The surface we want to cover is a patch of strands and loops, where tyrosines and aliphatic side chains lie among positively charged residues. It belongs to an EVE domain-containing protein from Serratia, and our binder is a helical miniprotein of 64 residues. Every structure and outcome here is a computational prediction, and none comes from an experiment.

Here is the target: MNKTPFWILLAREGETTDGRYISAEKLIALAENYSCQRYQAIVRAGYDRKEYLVNLGNVIEVKSEVENDNVCLYALIEPNELWFNYRSRDYLERIQIFPAIEFVEESNALGKKRVDSSVVGVTLTDKPVIKNLQPLNKFMLME

And here is the starting binder: DNLYIYQVEFLLEKVAEDLTPEDIKALRKYSEELQKSDDQEESKRIFERFEKELRARVDRNRGQ

Predicted complex (target, then binder):
């Protein structure tokens, strides 16, 4: 049984903690190119092999907005039951959980053809590389 | 244009340690099915079957 969707702050324009840079143009393109009817991205519980195959919900929509002269990317998440039950309350009190965007440059996987960048997933993490995201913990507690 | 093909290959690489060579060969048939598909809903259904079989093989191998 899926619950009411909610928006999360998925990414922000700027330098990452590992020294890369996320451009406004990239975020705008990711928002413009995403359609769950073309490809249904999901939320994965974590990067560990046991967690990565765990599906916590669907990415229904991706949009960009300008906030304080910065481009931000938001995702509309449709959680499933496991979203609310995967992590214990004790875990969520000790560990802050953040989203990590996953996307591909389609040109790289299709040879020389230049295709648009696309969101392919969101993975939950306690060590985000994009700065100034909001923790998701309040969304993971029982409604 | 068919992002599900990318995801099949990515997932196979991600959990390769939990798969035998025979598992990988069997699971790669889904890439072939996806290459022939030009319908987005068909591609989604093919990918859902892939994910279910992938999880089953991974779980079986971890339990053994």
């Amino acid at each position: 049984m899926n619950k009411t969707p909610f928006w999360i702050l998925l990414a922000r324009e700027g330098e990452t903690t590992d020294g890369r840079y996320i451009s406004a143009e990239k975020l705008i393109a990711l928002a413009e190119n995403y359609s769950c009817q073309r490809y249904q991205a999901i939320v994965r519980a974590g990067y560990d092999r046991k967690e990565y195959l765990v599906n916590l919900g669907n990415v229904i929509e991706v949009k960009s907005e300008v906030e304080n002269d910065n481009v931000c990317l938001y995702a509309l998440i449709e959680p499933n039951e496991l979203w609310f039950n995967y992590r214990s309350r004790d875990y969520l009190e000790r560990i802050q959980i953040f989203p990590a965007i996953e996307f591909v440059e389609e040109s790289n996987a299709l040879g020389k053809k230049r295709v648009d960048s696309s969101v392919v997933g969101v993975t939950l993490t306690d060590k985000p590389v994009i700065k100034n995201l909001q923790p998701l913990n309040k969304f993971m507690l029982m409604e | 244009d068919n992002l599900y093909i990318y995801q099949v290959e990515f997932l196979l690489e991600k959990v390769a340690e939990d798969l035998t060579p025979e598992d990988i060969k069997a699971l790669r048939k889904y890439s072939e099915e996806l290459q022939k598909s030009d319908d987005q809903e068909e591609s989604k259904r093919i990918f859902e079957r892939f994910e279910k079989e992938l999880r089953a093989r991974v779980d079986r191998n971890r339990g053994q």

On the binder's first helix, L3, Y4 and Q7 gather around target Y39, while F10, L11 and K14 meet target Y52. In the following loop, binder E17 and D18 pair with target R49. On the third helix, binder E51 pairs with target R44, and V58 rests on target L53. Each step makes substitutions in the incumbent, the best binder so far, and is judged against it.

## Step 1: positions 1 and 3

We begin with D1→R and L3→P, and computed binding goes down sharply. No reliable bound arrangement emerges. Proline plausibly disturbs the start of the first helix while removing the leucine that lies against target Y39, though the charge reversal at position 1 may contribute.

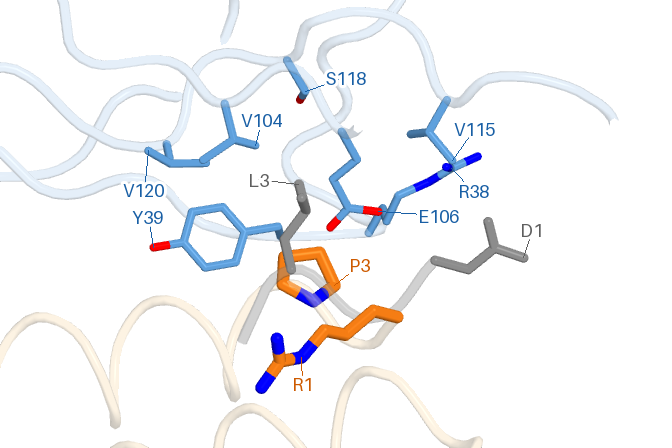
L3→P and D1→R near target Y39 and V115, with old side chains gray, new ones orange and target residues blue. In every panel, a dashed line is a polar contact in that particular model; the text counts only contacts that most of the models share.

## Step 2: positions 17 and 62

With E17→Y and R62→M, the modelled interaction is essentially unchanged. Tyrosine gives up the salt bridge to target R49. Methionine keeps touching target K50 but leaves R49, losing both a backbone hydrogen bond and a close approach of like charges. Losses and relief may cancel, and the incumbent stays.

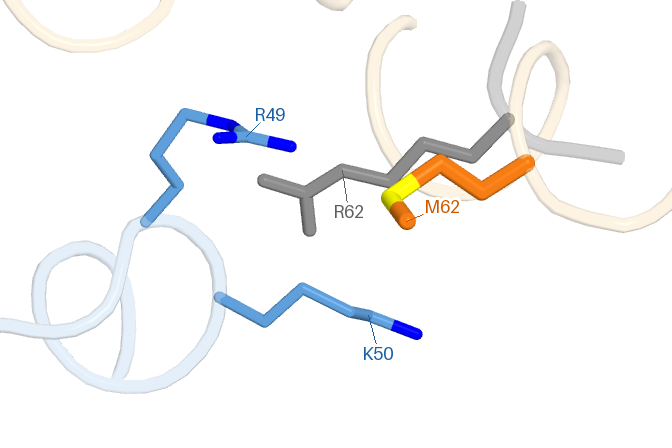
R62→M beside target R49 and K50.

## Step 3: position 62

R62→W alone gives a better predicted binder, which becomes the incumbent. Tryptophan loses the hydrogen bond to the target backbone but still lies against target R49 and K50. A broad, neutral ring probably suits their long hydrocarbon stems, covering them without arginine's repulsion. Elsewhere, binder Y6 gains contact with target V104.

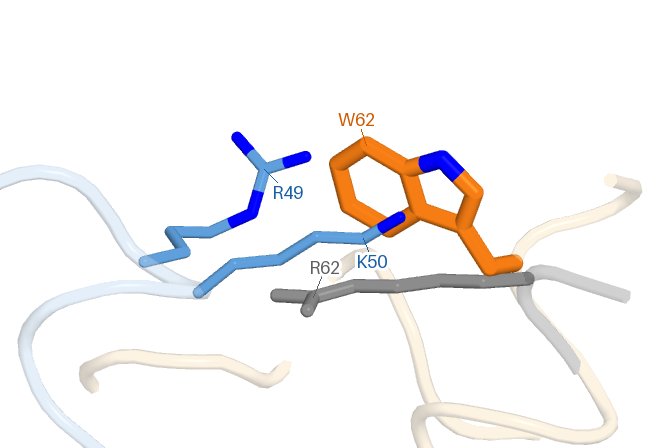
R62→W beside target R49 and K50.

## Step 4: positions 3, 41 and 54

The combination of L3→D, E41→F and L54→M underperforms badly in silico, leaving no trustworthy complex to inspect. Binder E41 and L54 only graze the target in the incumbent, whereas L3 sits against target Y39 and V120. A charge in that nonpolar spot is the likeliest cause, although it is not isolated here.

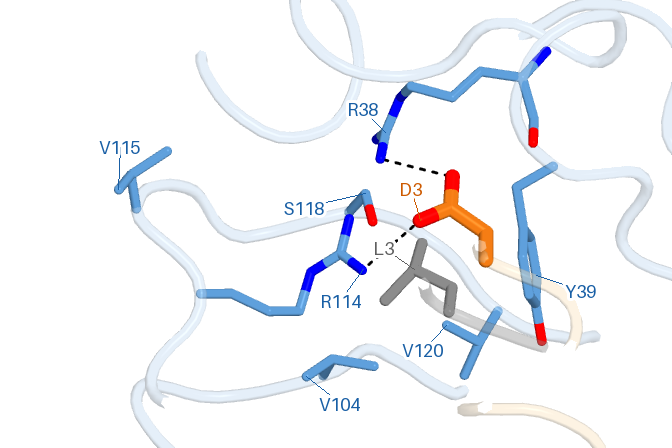
L3→D among target Y39, V104 and V120.

## Step 5: position 6

Y6→V leaves computed binding about level. The smaller side chain nearly loses touch with target V104, while binder L54 settles against target L53. The ring at position 6 seems dispensable, but with no gain we keep the incumbent.

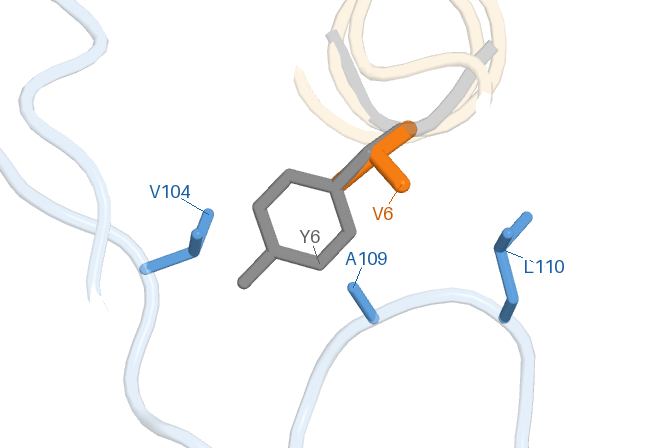
Y6→V near target V104, A109 and L110.

## Step 6: positions 1 and 40

Next come D1→S and Q40→D, and the modelled interaction gets stronger. Position 1 has no lasting target contact either way. Binder D40 keeps the contact with target R38 and adds target Q37, and binder L3 now reaches target V115 and S118. A negative charge near R38 may help, though no salt bridge appears. Both substitutions go forward and share the credit.

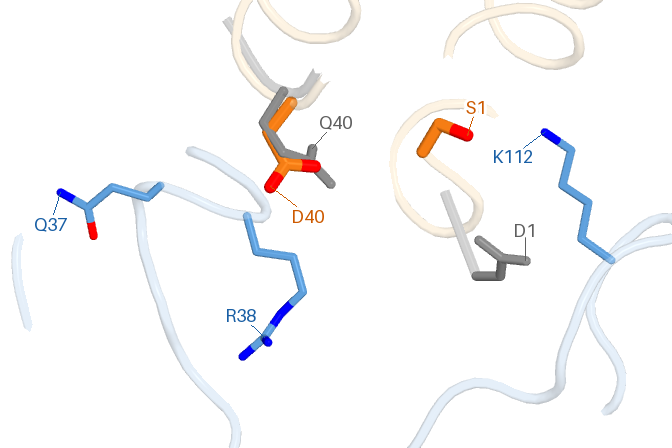
Q40→D and D1→S with target Q37, R38 and K112.

## Step 7: positions 51 and 62

Together, E51→Q and W62→Y make little difference in silico, and the incumbent stands. The salt bridge to target R44 becomes a hydrogen bond, and the smaller ring keeps target K50 while releasing R49. Apparently a neutral polar partner can also serve R44.

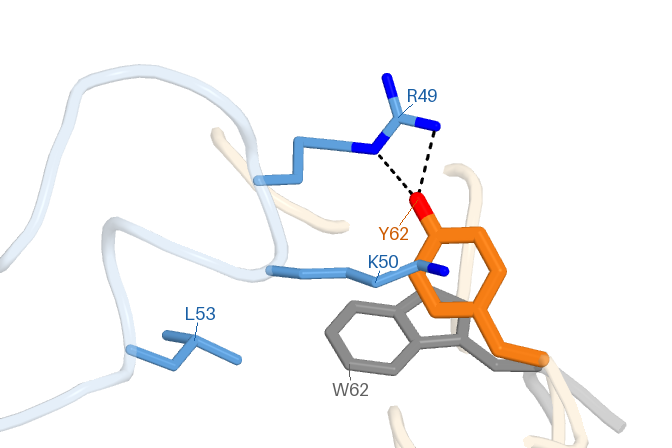
W62→Y near target R49, K50 and L53.

## Step 8: positions 6 and 34

After Y6→R and L34→V, computed binding holds steady, so neither is kept. Arginine maintains contact with target V104 and adds a hydrogen bond to the backbone of target E105, while binder L3 loses target V115. Position 34 stays off the interface. An extra hydrogen bond need not bring a net gain.

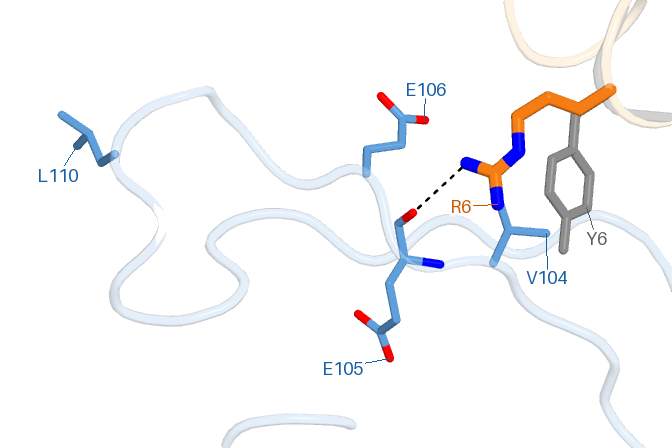
Y6→R beside target V104 and E105.

## Step 9: positions 10, 14 and 62

The design with F10→H, K14→W and W62→Y outperforms the incumbent in silico, and all three carry forward. Histidine preserves the contact with target Y52 and adds a hydrogen bond to it. Tryptophan, like lysine, touches Y52 and bonds to the backbone of target Y47, but it also lies against Y47. Binder Y62 retains only target K50. Rings that can also hydrogen-bond plausibly suit these two tyrosines, though we cannot credit any single substitution.

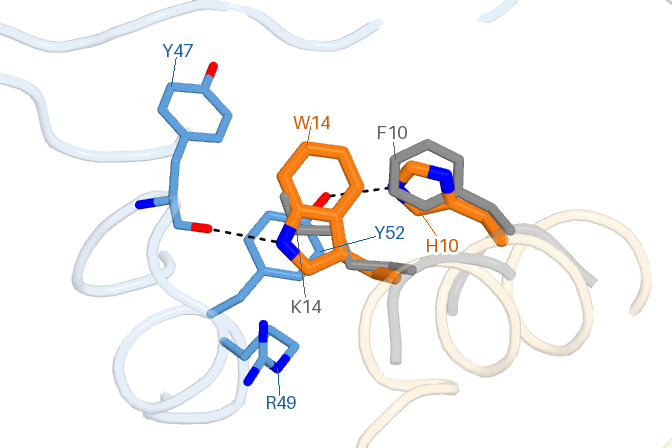
K14→W and F10→H with target Y47, R49 and Y52.

## Step 10: positions 11, 14 and 51

L11→D, W14→F and E51→Q yield a comparable predicted binder, which is not adopted. Aspartate trades leucine's nonpolar contacts for a salt bridge to target R44, just as position 51 gives one up. Phenylalanine loses the backbone hydrogen bond but touches target Y47, R49 and Y52. Perhaps R44 simply changes partners.

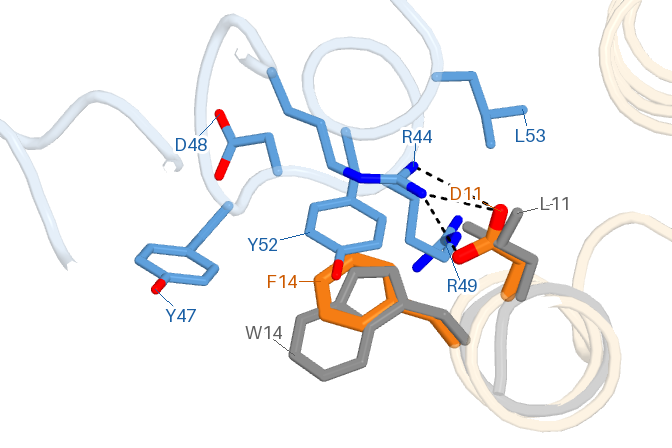
W14→F and L11→D with target R44, Y47 and Y52.

## Step 11: positions 3, 4 and 17

With L3→Y, Y4→T and E17→D, the modelled interaction gets much weaker, and the binder cannot be placed reliably. In the incumbent, L3 and Y4 both rest on target Y39, and Y4 bonds to the backbone of target Q40. Disturbing both may undo this anchor, although the shorter acid facing target R49 could also matter.

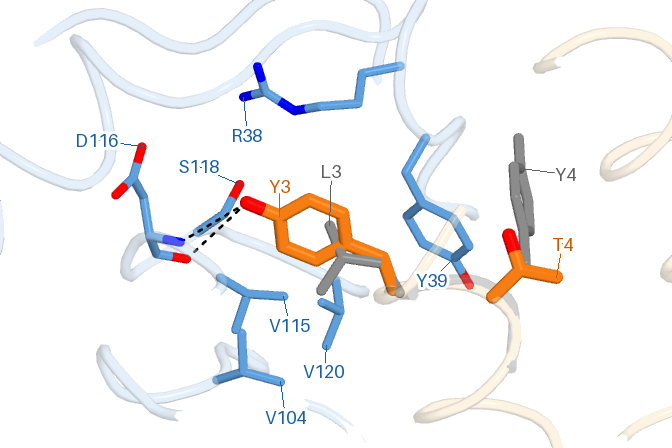
L3→Y and Y4→T around target R38, Y39 and S118.

## Step 12: positions 2 and 14

N2→A with W14→F performs much like the incumbent in silico, and we keep neither. Position 2 only brushes the target before and after. Phenylalanine again covers target Y47, R49 and Y52 without tryptophan's hydrogen bond, suggesting that this bond is optional.

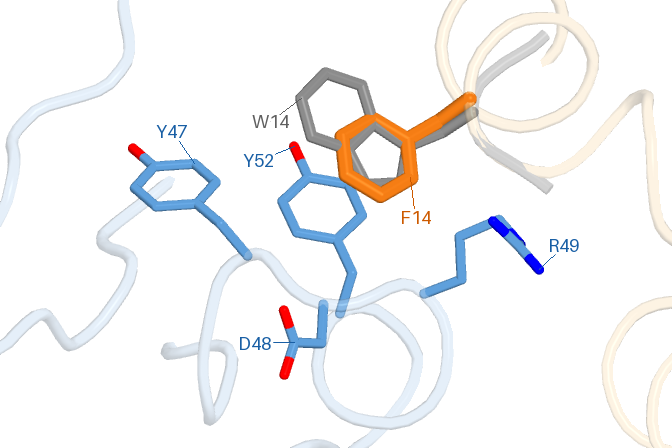
W14→F among target Y47, R49 and Y52.

## Step 13: positions 3, 17 and 44

Now we take L3→Y, E17→L and K44→H, and computed binding goes down. Tyrosine touches more of the target than leucine does, even bonding to the backbone of target D116. Binder L17 loses the salt bridge to target R49, while binder H44 stays against target Q40. The lost bridge or crowding at position 3 might be responsible, but step 2 tolerates losing that bridge, so the contacts leave the cause open.

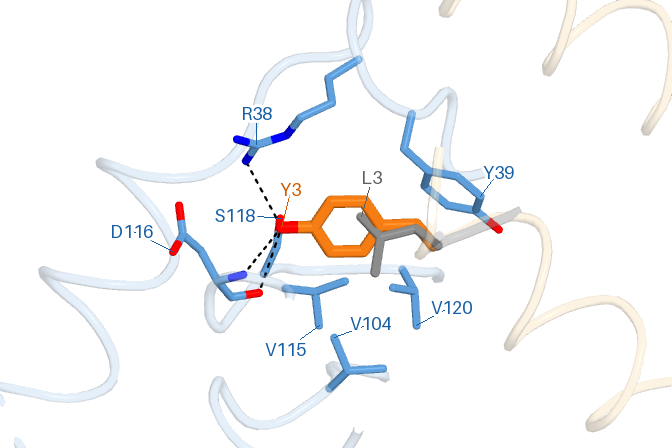
L3→Y among target Y39, V115, D116 and S118.

## Step 14: positions 3 and 51

Pairing L3→S with E51→D makes a far poorer predicted binder. Serine still touches target Y39 and hydrogen-bonds to target S118, but offers little nonpolar surface. Aspartate keeps glutamate's charge yet loses target R44, probably because it is too short. Binder L54 also leaves target L53. Either substitution could account for the drop.

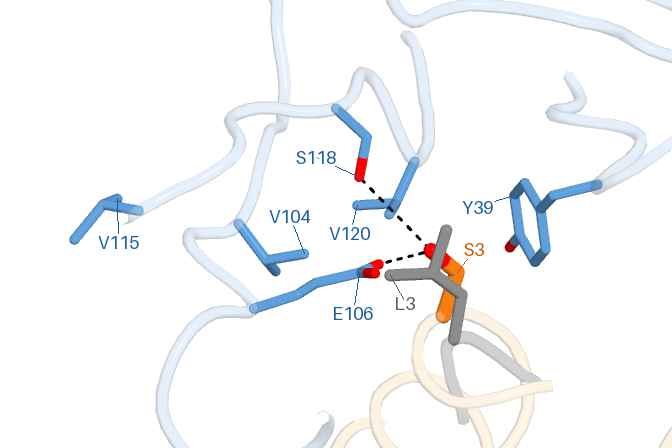
L3→S near target Y39, S118 and V120.

## Step 15: positions 14 and 55

For W14→R and R55→I, the modelled interaction stays about as strong, and the incumbent remains. Arginine reproduces tryptophan's contacts with target Y47 and Y52, backbone hydrogen bond included, and isoleucine still meets target L53. Arginine's flat end can apparently stand in for a ring.

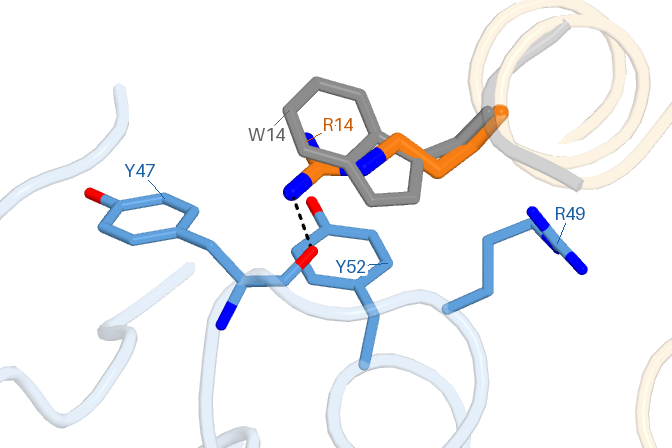
W14→R with target Y47, R49 and Y52.

## Step 16: positions 11 and 14

L11→E combined with W14→R underperforms in silico. Arginine again preserves the contacts at position 14, and glutamate forms a salt bridge to target R44 while still touching Y52. Binder Q7, however, leaves target Y39 and V120 to bond with target Y52. Since step 15 tolerates the arginine, suspicion falls on glutamate or on the pairing.

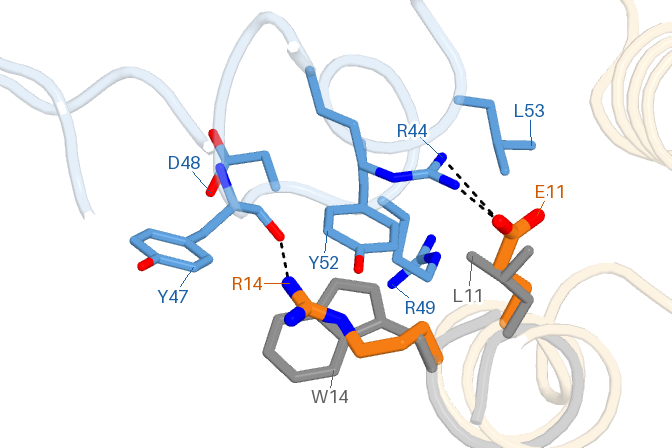
W14→R and L11→E with target R44, Y47 and Y52.

## Step 17: positions 17 and 54

With E17→W and L54→D, computed binding goes down steeply, and no dependable complex forms. The substitutions remove an acid paired with target R49 and put a charge where leucine meets target L53. Because step 2 tolerates an aromatic at position 17, the aspartate is the likelier cause.

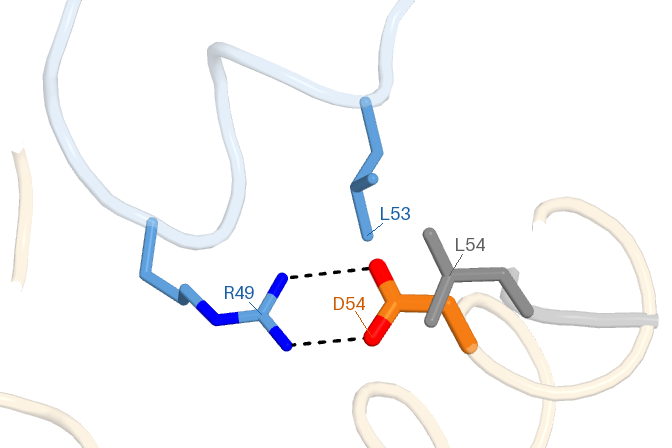
L54→D near target R49 and L53.

## Step 18: position 11

On its own, L11→D leaves computed binding much as it is, and is not kept. Aspartate gains a salt bridge to target R44 but loses target Y52. Binder Q7 exchanges its close fit against target Y39 and V120 for a hydrogen bond to Y39. The trade appears even.

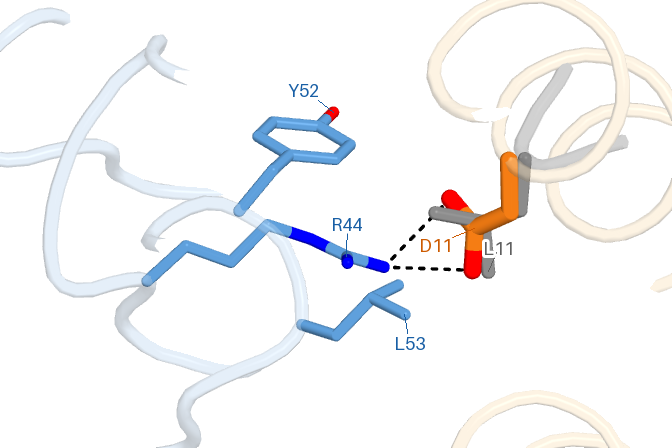
L11→D beside target R44, Y52 and L53.

## What this surface asks of a binder

The best design overall comes from step 9, and it is a far better predicted binder than the start, with a confidently modelled interface. It carries D1→S, F10→H, K14→W, Q40→D and R62→Y, the last by way of tryptophan.

Here is its sequence: SNLYIYQVEHLLEWVAEDLTPEDIKALRKYSEELQKSDDDEESKRIFERFEKELRARVDRNYGQ

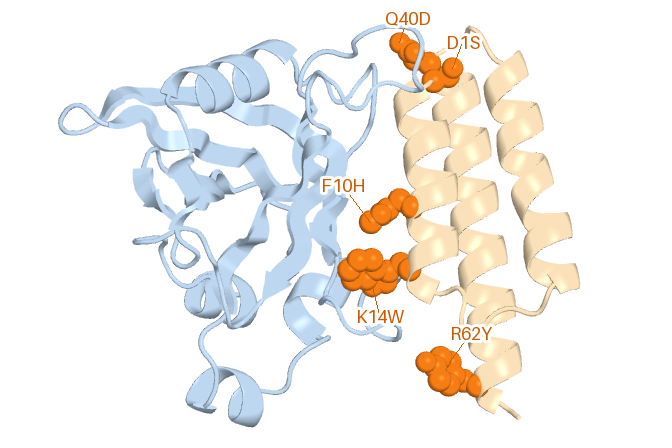
The whole final complex, with the target pale blue, the binder pale orange and side chains that differ from the start as orange spheres.

The predictions favor keeping binder L3 and Y4 against target Y39. Every design that replaces L3 fares worse, though always alongside other substitutions. Around target Y47 and Y52, they favor histidine at binder position 10 together with a large, flat group at 14, whether tryptophan, phenylalanine or, in one combination, arginine. Position 11 accepts leucine or aspartate, and target L53 appears best covered by nonpolar residues such as binder L54 and V58.

For the target's basic residues, the favored design places acids at binder positions 17 and 18 by target R49, and at 40 by target R38. Binder E51 reaches target R44, with glutamine tolerated, and a neutral aromatic at 62 covers target K50. The predictions argue against arginine at 62 and, less certainly, against glutamate at 11, a shortened acid at 51, and charges at the nonpolar positions 3 and 54.